A helical minibinder against a cyanobacterial DDE transposase family protein

We start with a helical minibinder of 94 residues, which lays its first and fourth helices against a DDE transposase family protein from Cyanophyceae. The structures, and whether each change helps or hurts binding, are computed predictions with no measurement behind them.

The target sequence, possibly one domain of the protein, is: MSDQSAQNDIRDRGDRSVEQWFICKRDTGICEIIKADNKESIANSVETWGGFASQGEAIAKRIGLIRAGKCQPL

The starting binder is: NLNWLVDDLDWLENEFPGFADQAEGIKRKAKIARTAGDIYSIINDLSKLVSSLKRAARRARRRGRSRLASKLDFAIKIFKDIIDTLKDMARRMQ

Co-folded model of the target and the binder:
Amino acid sequence: MSDQSAQNDIRDRGDRSVEQWFICKRDTGICEIIKADNKESIANSVETWGGFASQGEAIAKRIGLIRAGKCQPL
Amino acid sequence: NLNWLVDDLDWLENEFPGFADQAEGIKRKAKIARTAGDIYSIINDLSKLVSSLKRAARRARRRGRSRLASKLDFAIKIFKDIIDTLKDMARRMQ
């Protein structure tokens, strides 16, 4: 079977497996942008924002969180 | 140290390959930035980048490429907000 067969096995769940972007606050206060299928697959996050449809949307939000004092810039 | 800025510039480079050289120069500075002076140098470079993005957006609009222009406008907004964030940081470091 080809690579398409592996994708077919995944697709039999009936979900469109669309990766989303999340902002994950670590215990240091640093916020990382992570691409993930869902929120549940993200580990070691004290607070999570998203799923954003694009990386750019996550970037824009994280900048706002830094300015609001919710994420540390350093 | 400014890893979030490096990541954001990686994003810019991927979205607009024509800005790769400018982005690389700024990423190099962001990786070793330690002082307020370092931050001001990055702000200056980012201001030039925003100017370049604005010129590209105007060119795109004149050529009827409204989708590209909108993508560039979005990036301009992001990097203007980044500049404001870095200014706040530099002031607090003094």

On the binder's first helix, W4 rests on target I66 and P73 and hydrogen-bonds to the P73 backbone, D8 pairs with target R62, and W11 covers target Q55, G56 and I59. On the fourth helix, F74, I78, I82 and T85 follow the target's helix from G56 to R67, and D88 pairs with that arginine. Binder L2 and M89 meet the target's terminal loop. Each candidate is compared with the best design so far, which we call the baseline.

We begin by examining N1S with I82V. Binder N1 grazes target L74, and I82 sits against target I63. Predicted binding is enhanced, and this candidate becomes the baseline. Both new residues keep those contacts, while binder I78 leaves target G56. A smaller branched side chain may fit better beside I63, but we cannot separate the two mutations.

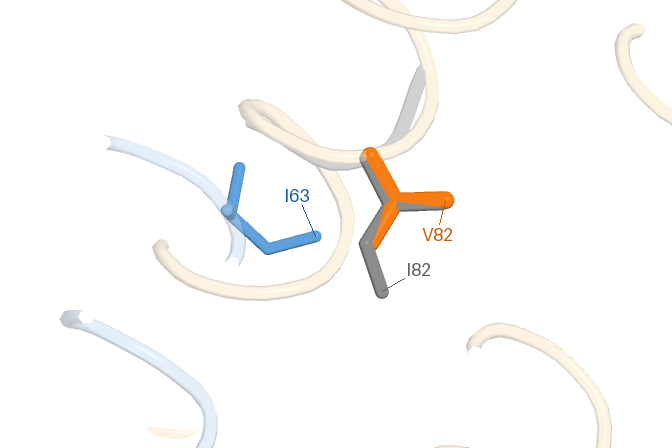
Binder I82V beside target I63, with the old side chain gray, the new one orange and target residues blue. Each close-up shows one of several predicted models, with close polar atoms joined by dashes; a bond that most other predictions lack is treated as absent in the text.

Next come D8N and F74Y. Binder D8 touches target I59 and forms a salt bridge with R62, while F74 lies on target G56 and A60. The binder with both is a far weaker predicted hit than the baseline. N8 keeps I59 but offers R62 only a hydrogen bond, and Y74 hydrogen-bonds to the G56 backbone while losing A60. Either the lost charge pair or the altered ring packing could be responsible.

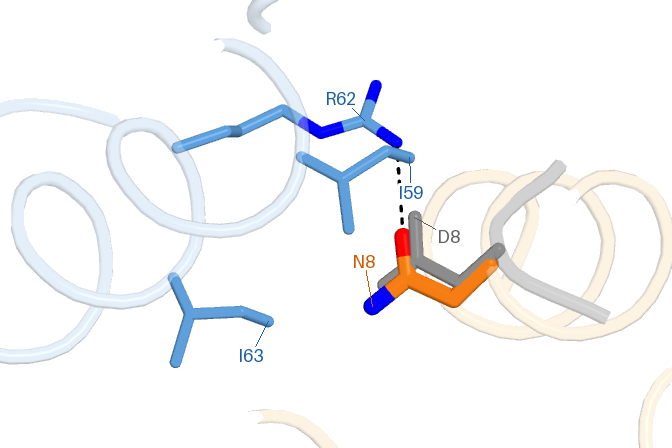
Binder D8N with target I59, R62 and I63.

Binder L2, in the opening loop, rests on target L74, and D81, on the fourth helix, just reaches target I63 and R67. If we introduce L2F and D81L, what we see is roughly steady predicted binding, so the baseline stays. F2 keeps the loop contact, L81 settles against I63, and binder T85 gains a hydrogen bond to target R67. The added contacts bring no evident net benefit.

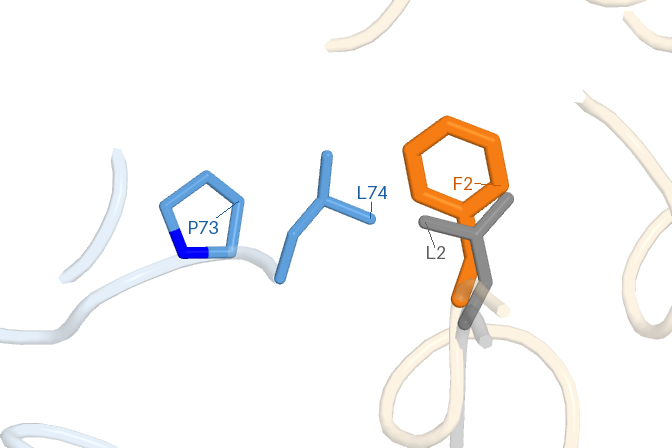
Binder L2F with target P73 and L74.

Now take D7E, on the first helix, where the aspartate forms a salt bridge with target R62. When introduced into this binder, it improves predicted binding, and we carry it forward. E7 makes the same salt bridge. Glutamate is longer by a methylene group, so it plausibly reaches the arginine with better geometry.

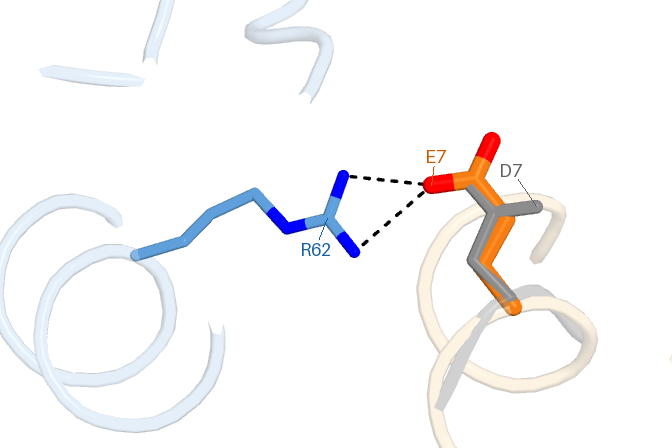
Binder D7E with target R62.

E7L and F74L replace that glutamate, paired with target R62, and the ring lying on target G56 and A60. As a variant of the baseline, this is a weaker predicted binder. L7 has no lasting contact, and the binder's new L74 trades target A60 for E57. Although binder W4 and I78 gain packing, L2 leaves the target loop, and target R67 loses its salt bridge to binder D84 and its packing with T85. The cost may be spread across the interface.

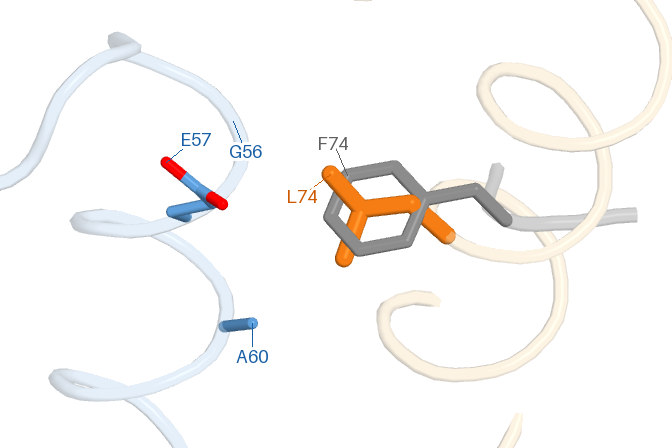
Binder F74L with target G56, E57 and A60.

Here we examine E7K with D8E. Both original binder residues pair with target R62, and D8 also touches target I59. Predicted binding is greatly diminished. No reliable bound arrangement emerges, so we have no new contacts to read. A lysine near an arginine could be repulsive, but that is an inference from chemistry.

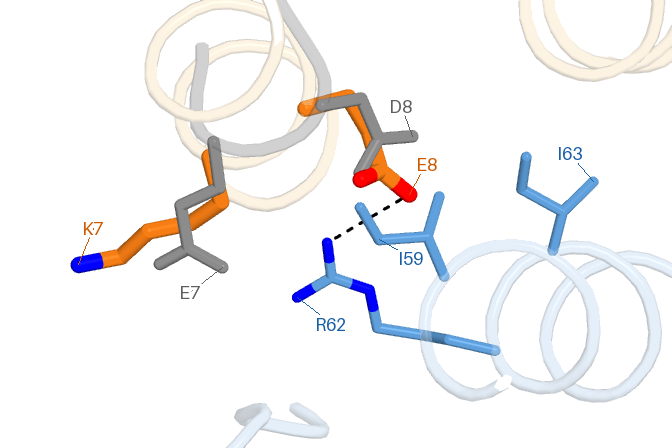
Binder D8E and E7K with target I59, R62 and I63.

On the fourth helix we try D81R and D84E. Binder D81 brushes target I63 and R67, and D84 forms a salt bridge with that arginine. This candidate is a much weaker predicted hit than the baseline. R81 puts positive charge close to target R67, and E84 makes a backbone hydrogen bond in place of the salt bridge. Binder T85 gains a hydrogen bond to the same arginine, apparently too little to offset the poorer electrostatics.

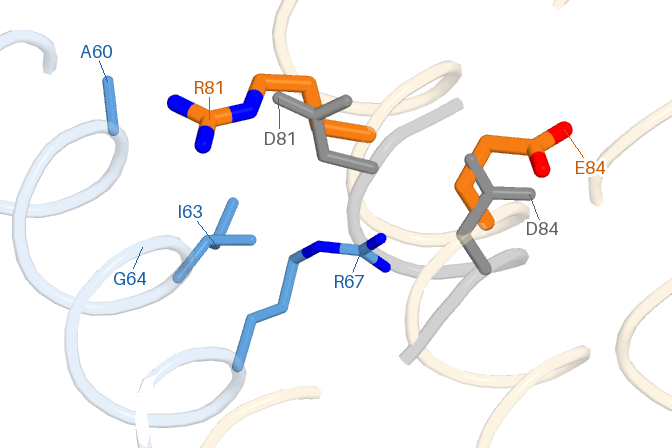
Binder D81R and D84E with target A60, I63, G64 and R67.

Suppose we combine E7K and F74Y, changing the binder's glutamate at target R62 and its ring over target G56 and A60. What we see is far looser predicted binding. K7 finds no stable partner, Y74 again hydrogen-bonds to the G56 backbone and leaves A60, and binder D84 loses its salt bridge to target R67. Both mutations have now appeared in two poor candidates, though neither has appeared alone.

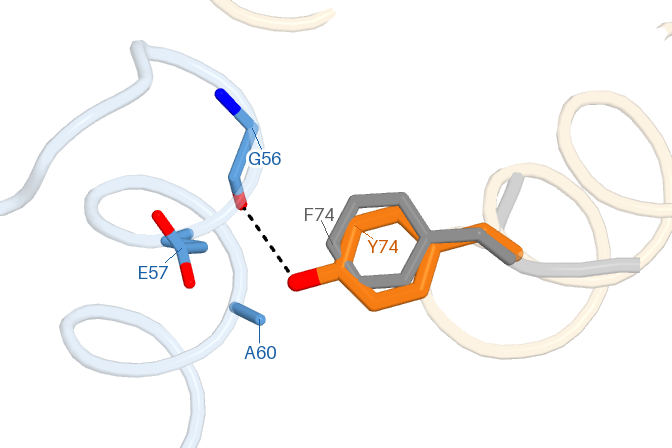
Binder F74Y with target G56, E57 and A60.

D8F and T85S alter one residue on each contacting helix: D8 meets target I59 and R62, and T85 leans on target R67. When introduced together, they severely impair predicted binding. The complex is too uncertain to assign contacts. A bulky ring may crowd position 8, and serine lacks a methyl group that threonine may use for packing.

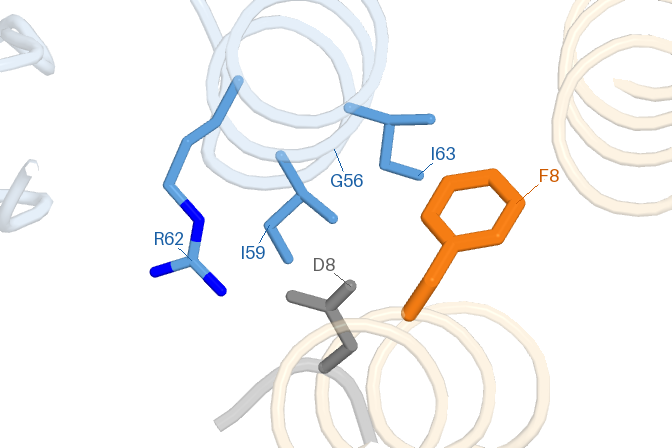
Binder D8F with target G56, I59, R62 and I63.

Consider D8T with D81G, replacing the binder aspartate at target I59 and R62 and the one that skims target I63 and R67. This variant is a stronger predicted binder, and both mutations enter the baseline. T8 keeps I59 without the salt bridge, and G81 remains marginal. The contacts do not explain the gain, though threonine may suit the nonpolar I59, or removing a poorly paired charge at 81 may help.

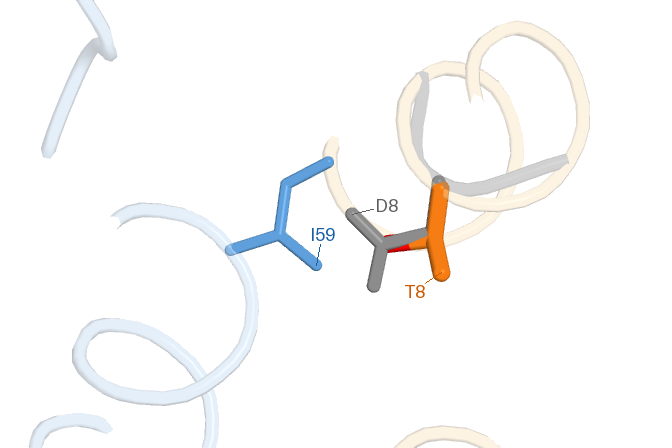
Binder D8T beside target I59, with the old binder laid onto the new pose.

Here L2F is examined with R67K. Binder L2 lies against target L74, while the binder's own R67, on its fourth helix, has no persistent target contact. Predicted binding is essentially unaffected, and neither mutation is kept. F2 packs where leucine did, and K67 stays out of the interface. Again, a larger side chain at position 2 seems to offer little.

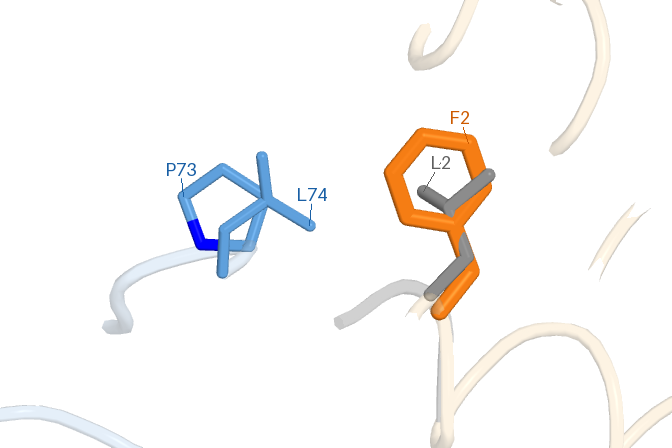
Binder L2F beside target P73 and L74.

We turn to S1K and E7A. Binder S1 lightly touches target P73 and L74, and E7 holds target R62. The binder with this pair is a far weaker predicted hit. K1 makes no steady contact and A7 hardly reaches R62, although binder W4 gains target L74. With threonine at position 8, losing E7 leaves that arginine without a salt bridge, a likely cost, though K1 may contribute.

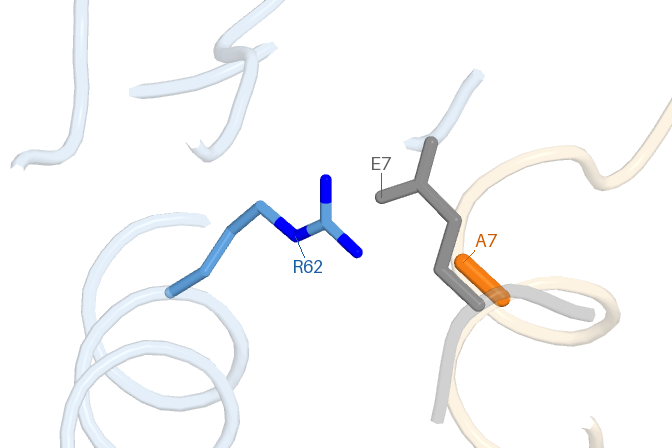
Binder E7A with target R62.

Near the end of the fourth helix, T85 sits on target I66 and R67, and M89 on target P73 and L74. If we introduce T85E and M89N, we see looser predicted binding. E85 keeps its packing, but N89 lets go of the loop. Binder W4 gains target I63 and loses its hydrogen bond to the P73 backbone. A short, polar asparagine probably serves this nonpolar patch less well than methionine.

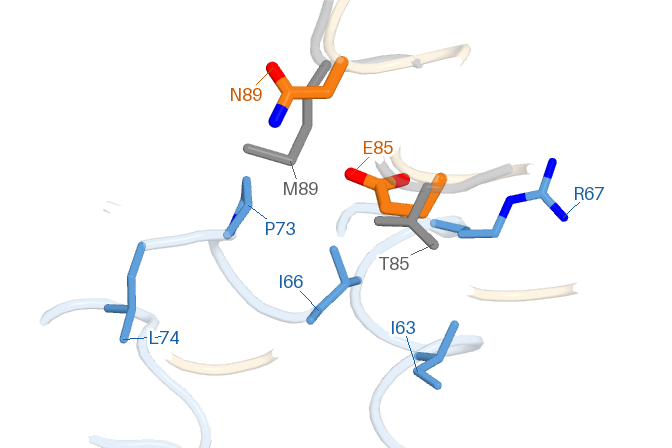
Binder T85E and M89N with target I63, I66, R67, P73 and L74.

S51A, on the binder's third helix, and K87E, on its fourth, change residues with no regular target contact. When introduced, they have no appreciable effect on predicted binding, and we keep the baseline. Neither new side chain engages the target, which probably explains why even a charge reversal is tolerated.

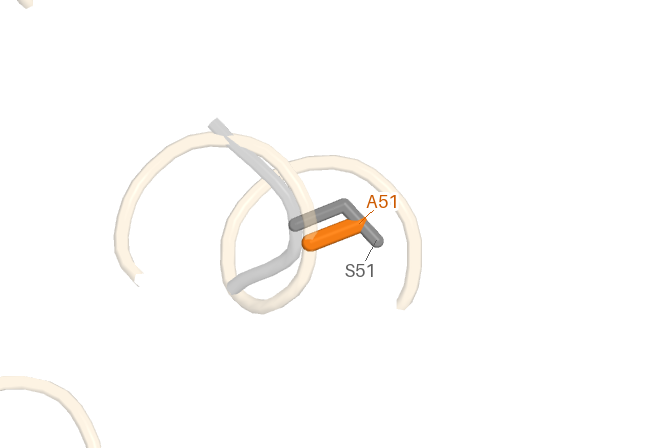
Binder S51A, with no target residue close enough to be drawn.

S1W acts alone on the binder's first residue, which grazes target P73 and L74. As a variant of the baseline, it is a weaker predicted binder. The tryptophan does pack against target L74, so the contacts leave the loss unexplained. Perhaps holding a large ring at a flexible chain end costs more than it returns.

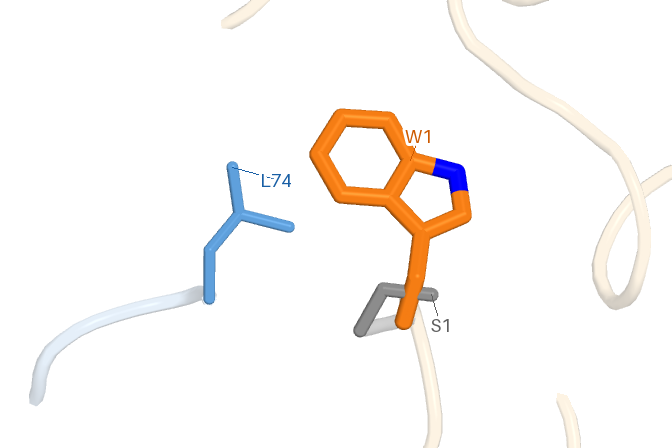
Binder S1W with target L74.

Here we examine L2A with F74L. Binder L2 contacts target L74, and binder F74 covers target G56 and A60. Predicted binding is diminished. A2 scarcely reaches the loop, and the new leucine keeps only G56. Both mutations reduce packing, and we might infer that a flat ring covers the shallow glycine and alanine surface better than leucine does.

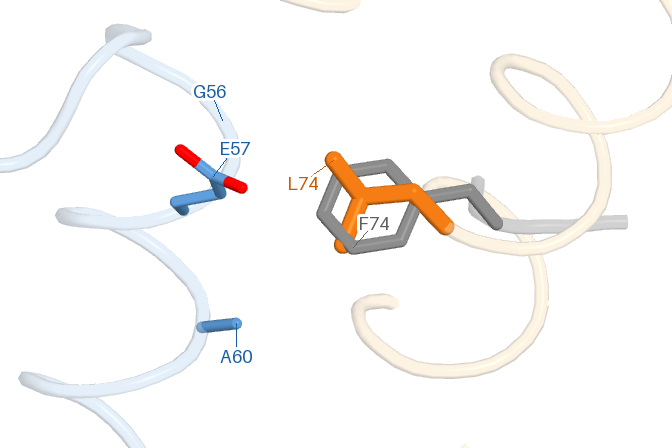
Binder F74L beside target G56, E57 and A60.

Now L2A is paired with V82A, trimming the binder side chains on target L74 and I63. This candidate is a comparable predicted hit to the baseline and is not adopted. Both alanines make only glancing contact, while binder W4 picks up target I63, perhaps compensating. The tolerance of L2A here points toward F74L as the likelier cause of the previous loss.

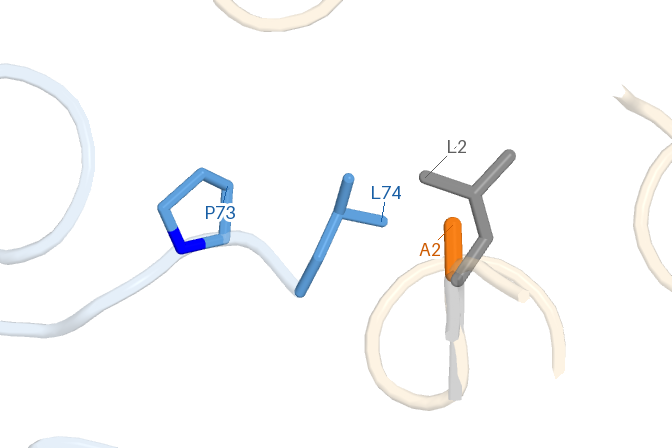
Binder L2A with target P73 and L74.

E7R reverses the charge of the binder residue paired with target R62. If we introduce it, what we see is far looser predicted binding. The salt bridge is gone, and the two arginines barely meet. Because this mutation comes alone, it is our clearest evidence that position 7 favors a negative charge.

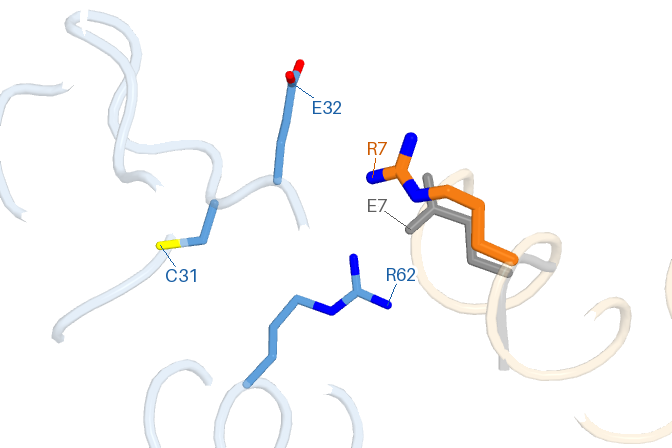
Binder E7R with target C31, E32 and R62.

T8D and M89L change the binder threonine on target I59 and the methionine on target P73 and L74. When introduced, they leave predicted binding about the same, so the baseline stands. D8 keeps I59 and regains the salt bridge to target R62, and L89 holds the loop. Binder W4 adds a backbone hydrogen bond with R62, and I78 reaches target I63. Leucine seems an adequate substitute, and the extra salt bridge appears dispensable, though opposing effects could cancel.

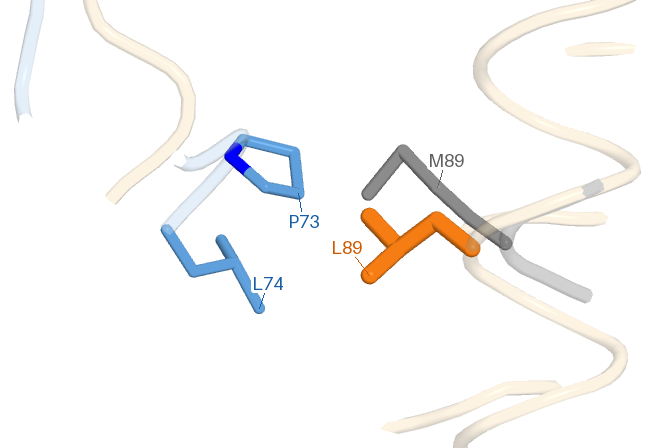
Binder M89L with target P73 and L74.

The best design overall carries N1S, D7E, D8T, D81G and I82V. It is predicted to bind far better than the starting design, and its interface is modelled with confidence.

Its sequence is: SLNWLVETLDWLENEFPGFADQAEGIKRKAKIARTAGDIYSIINDLSKLVSSLKRAARRARRRGRSRLASKLDFAIKIFKGVIDTLKDMARRMQ

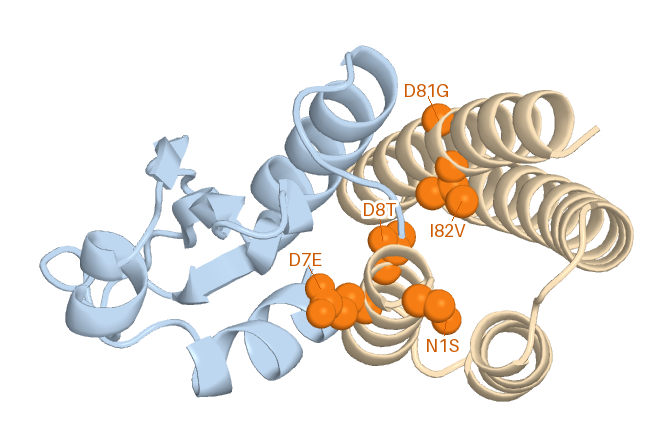
The whole final complex, with the target pale blue, the binder pale orange and the side chains that differ from the start as orange spheres.

So what does this target want? The predictions favor a nonpolar face along its helix and terminal loop, with acidic partners for its arginines. The clearest preference is at binder position 7, where glutamate does better than aspartate against target R62 and arginine does far worse. Binder D84 and D88 supply the negative charge at target R67, with T85 packing alongside. At position 8, threonine or aspartate works against target I59, whereas asparagine, glutamate and phenylalanine appear only in pairs that fare poorly.

For packing, the predictions favor phenylalanine at binder position 74, over target G56 and A60, and methionine or leucine at 89, against target P73 and L74. Binder W4, W11 and I78 also carry the modelled interface, although no candidate changes them. A small nonpolar residue suffices at 82, glycine serves at 81, and position 2 appears tolerant of size. The things to avoid, on these predictions, are positive charge facing either target arginine, loss of the acid at 7, tryptophan at 1 and, less certainly, tyrosine or leucine at 74 and a short polar side chain at 89.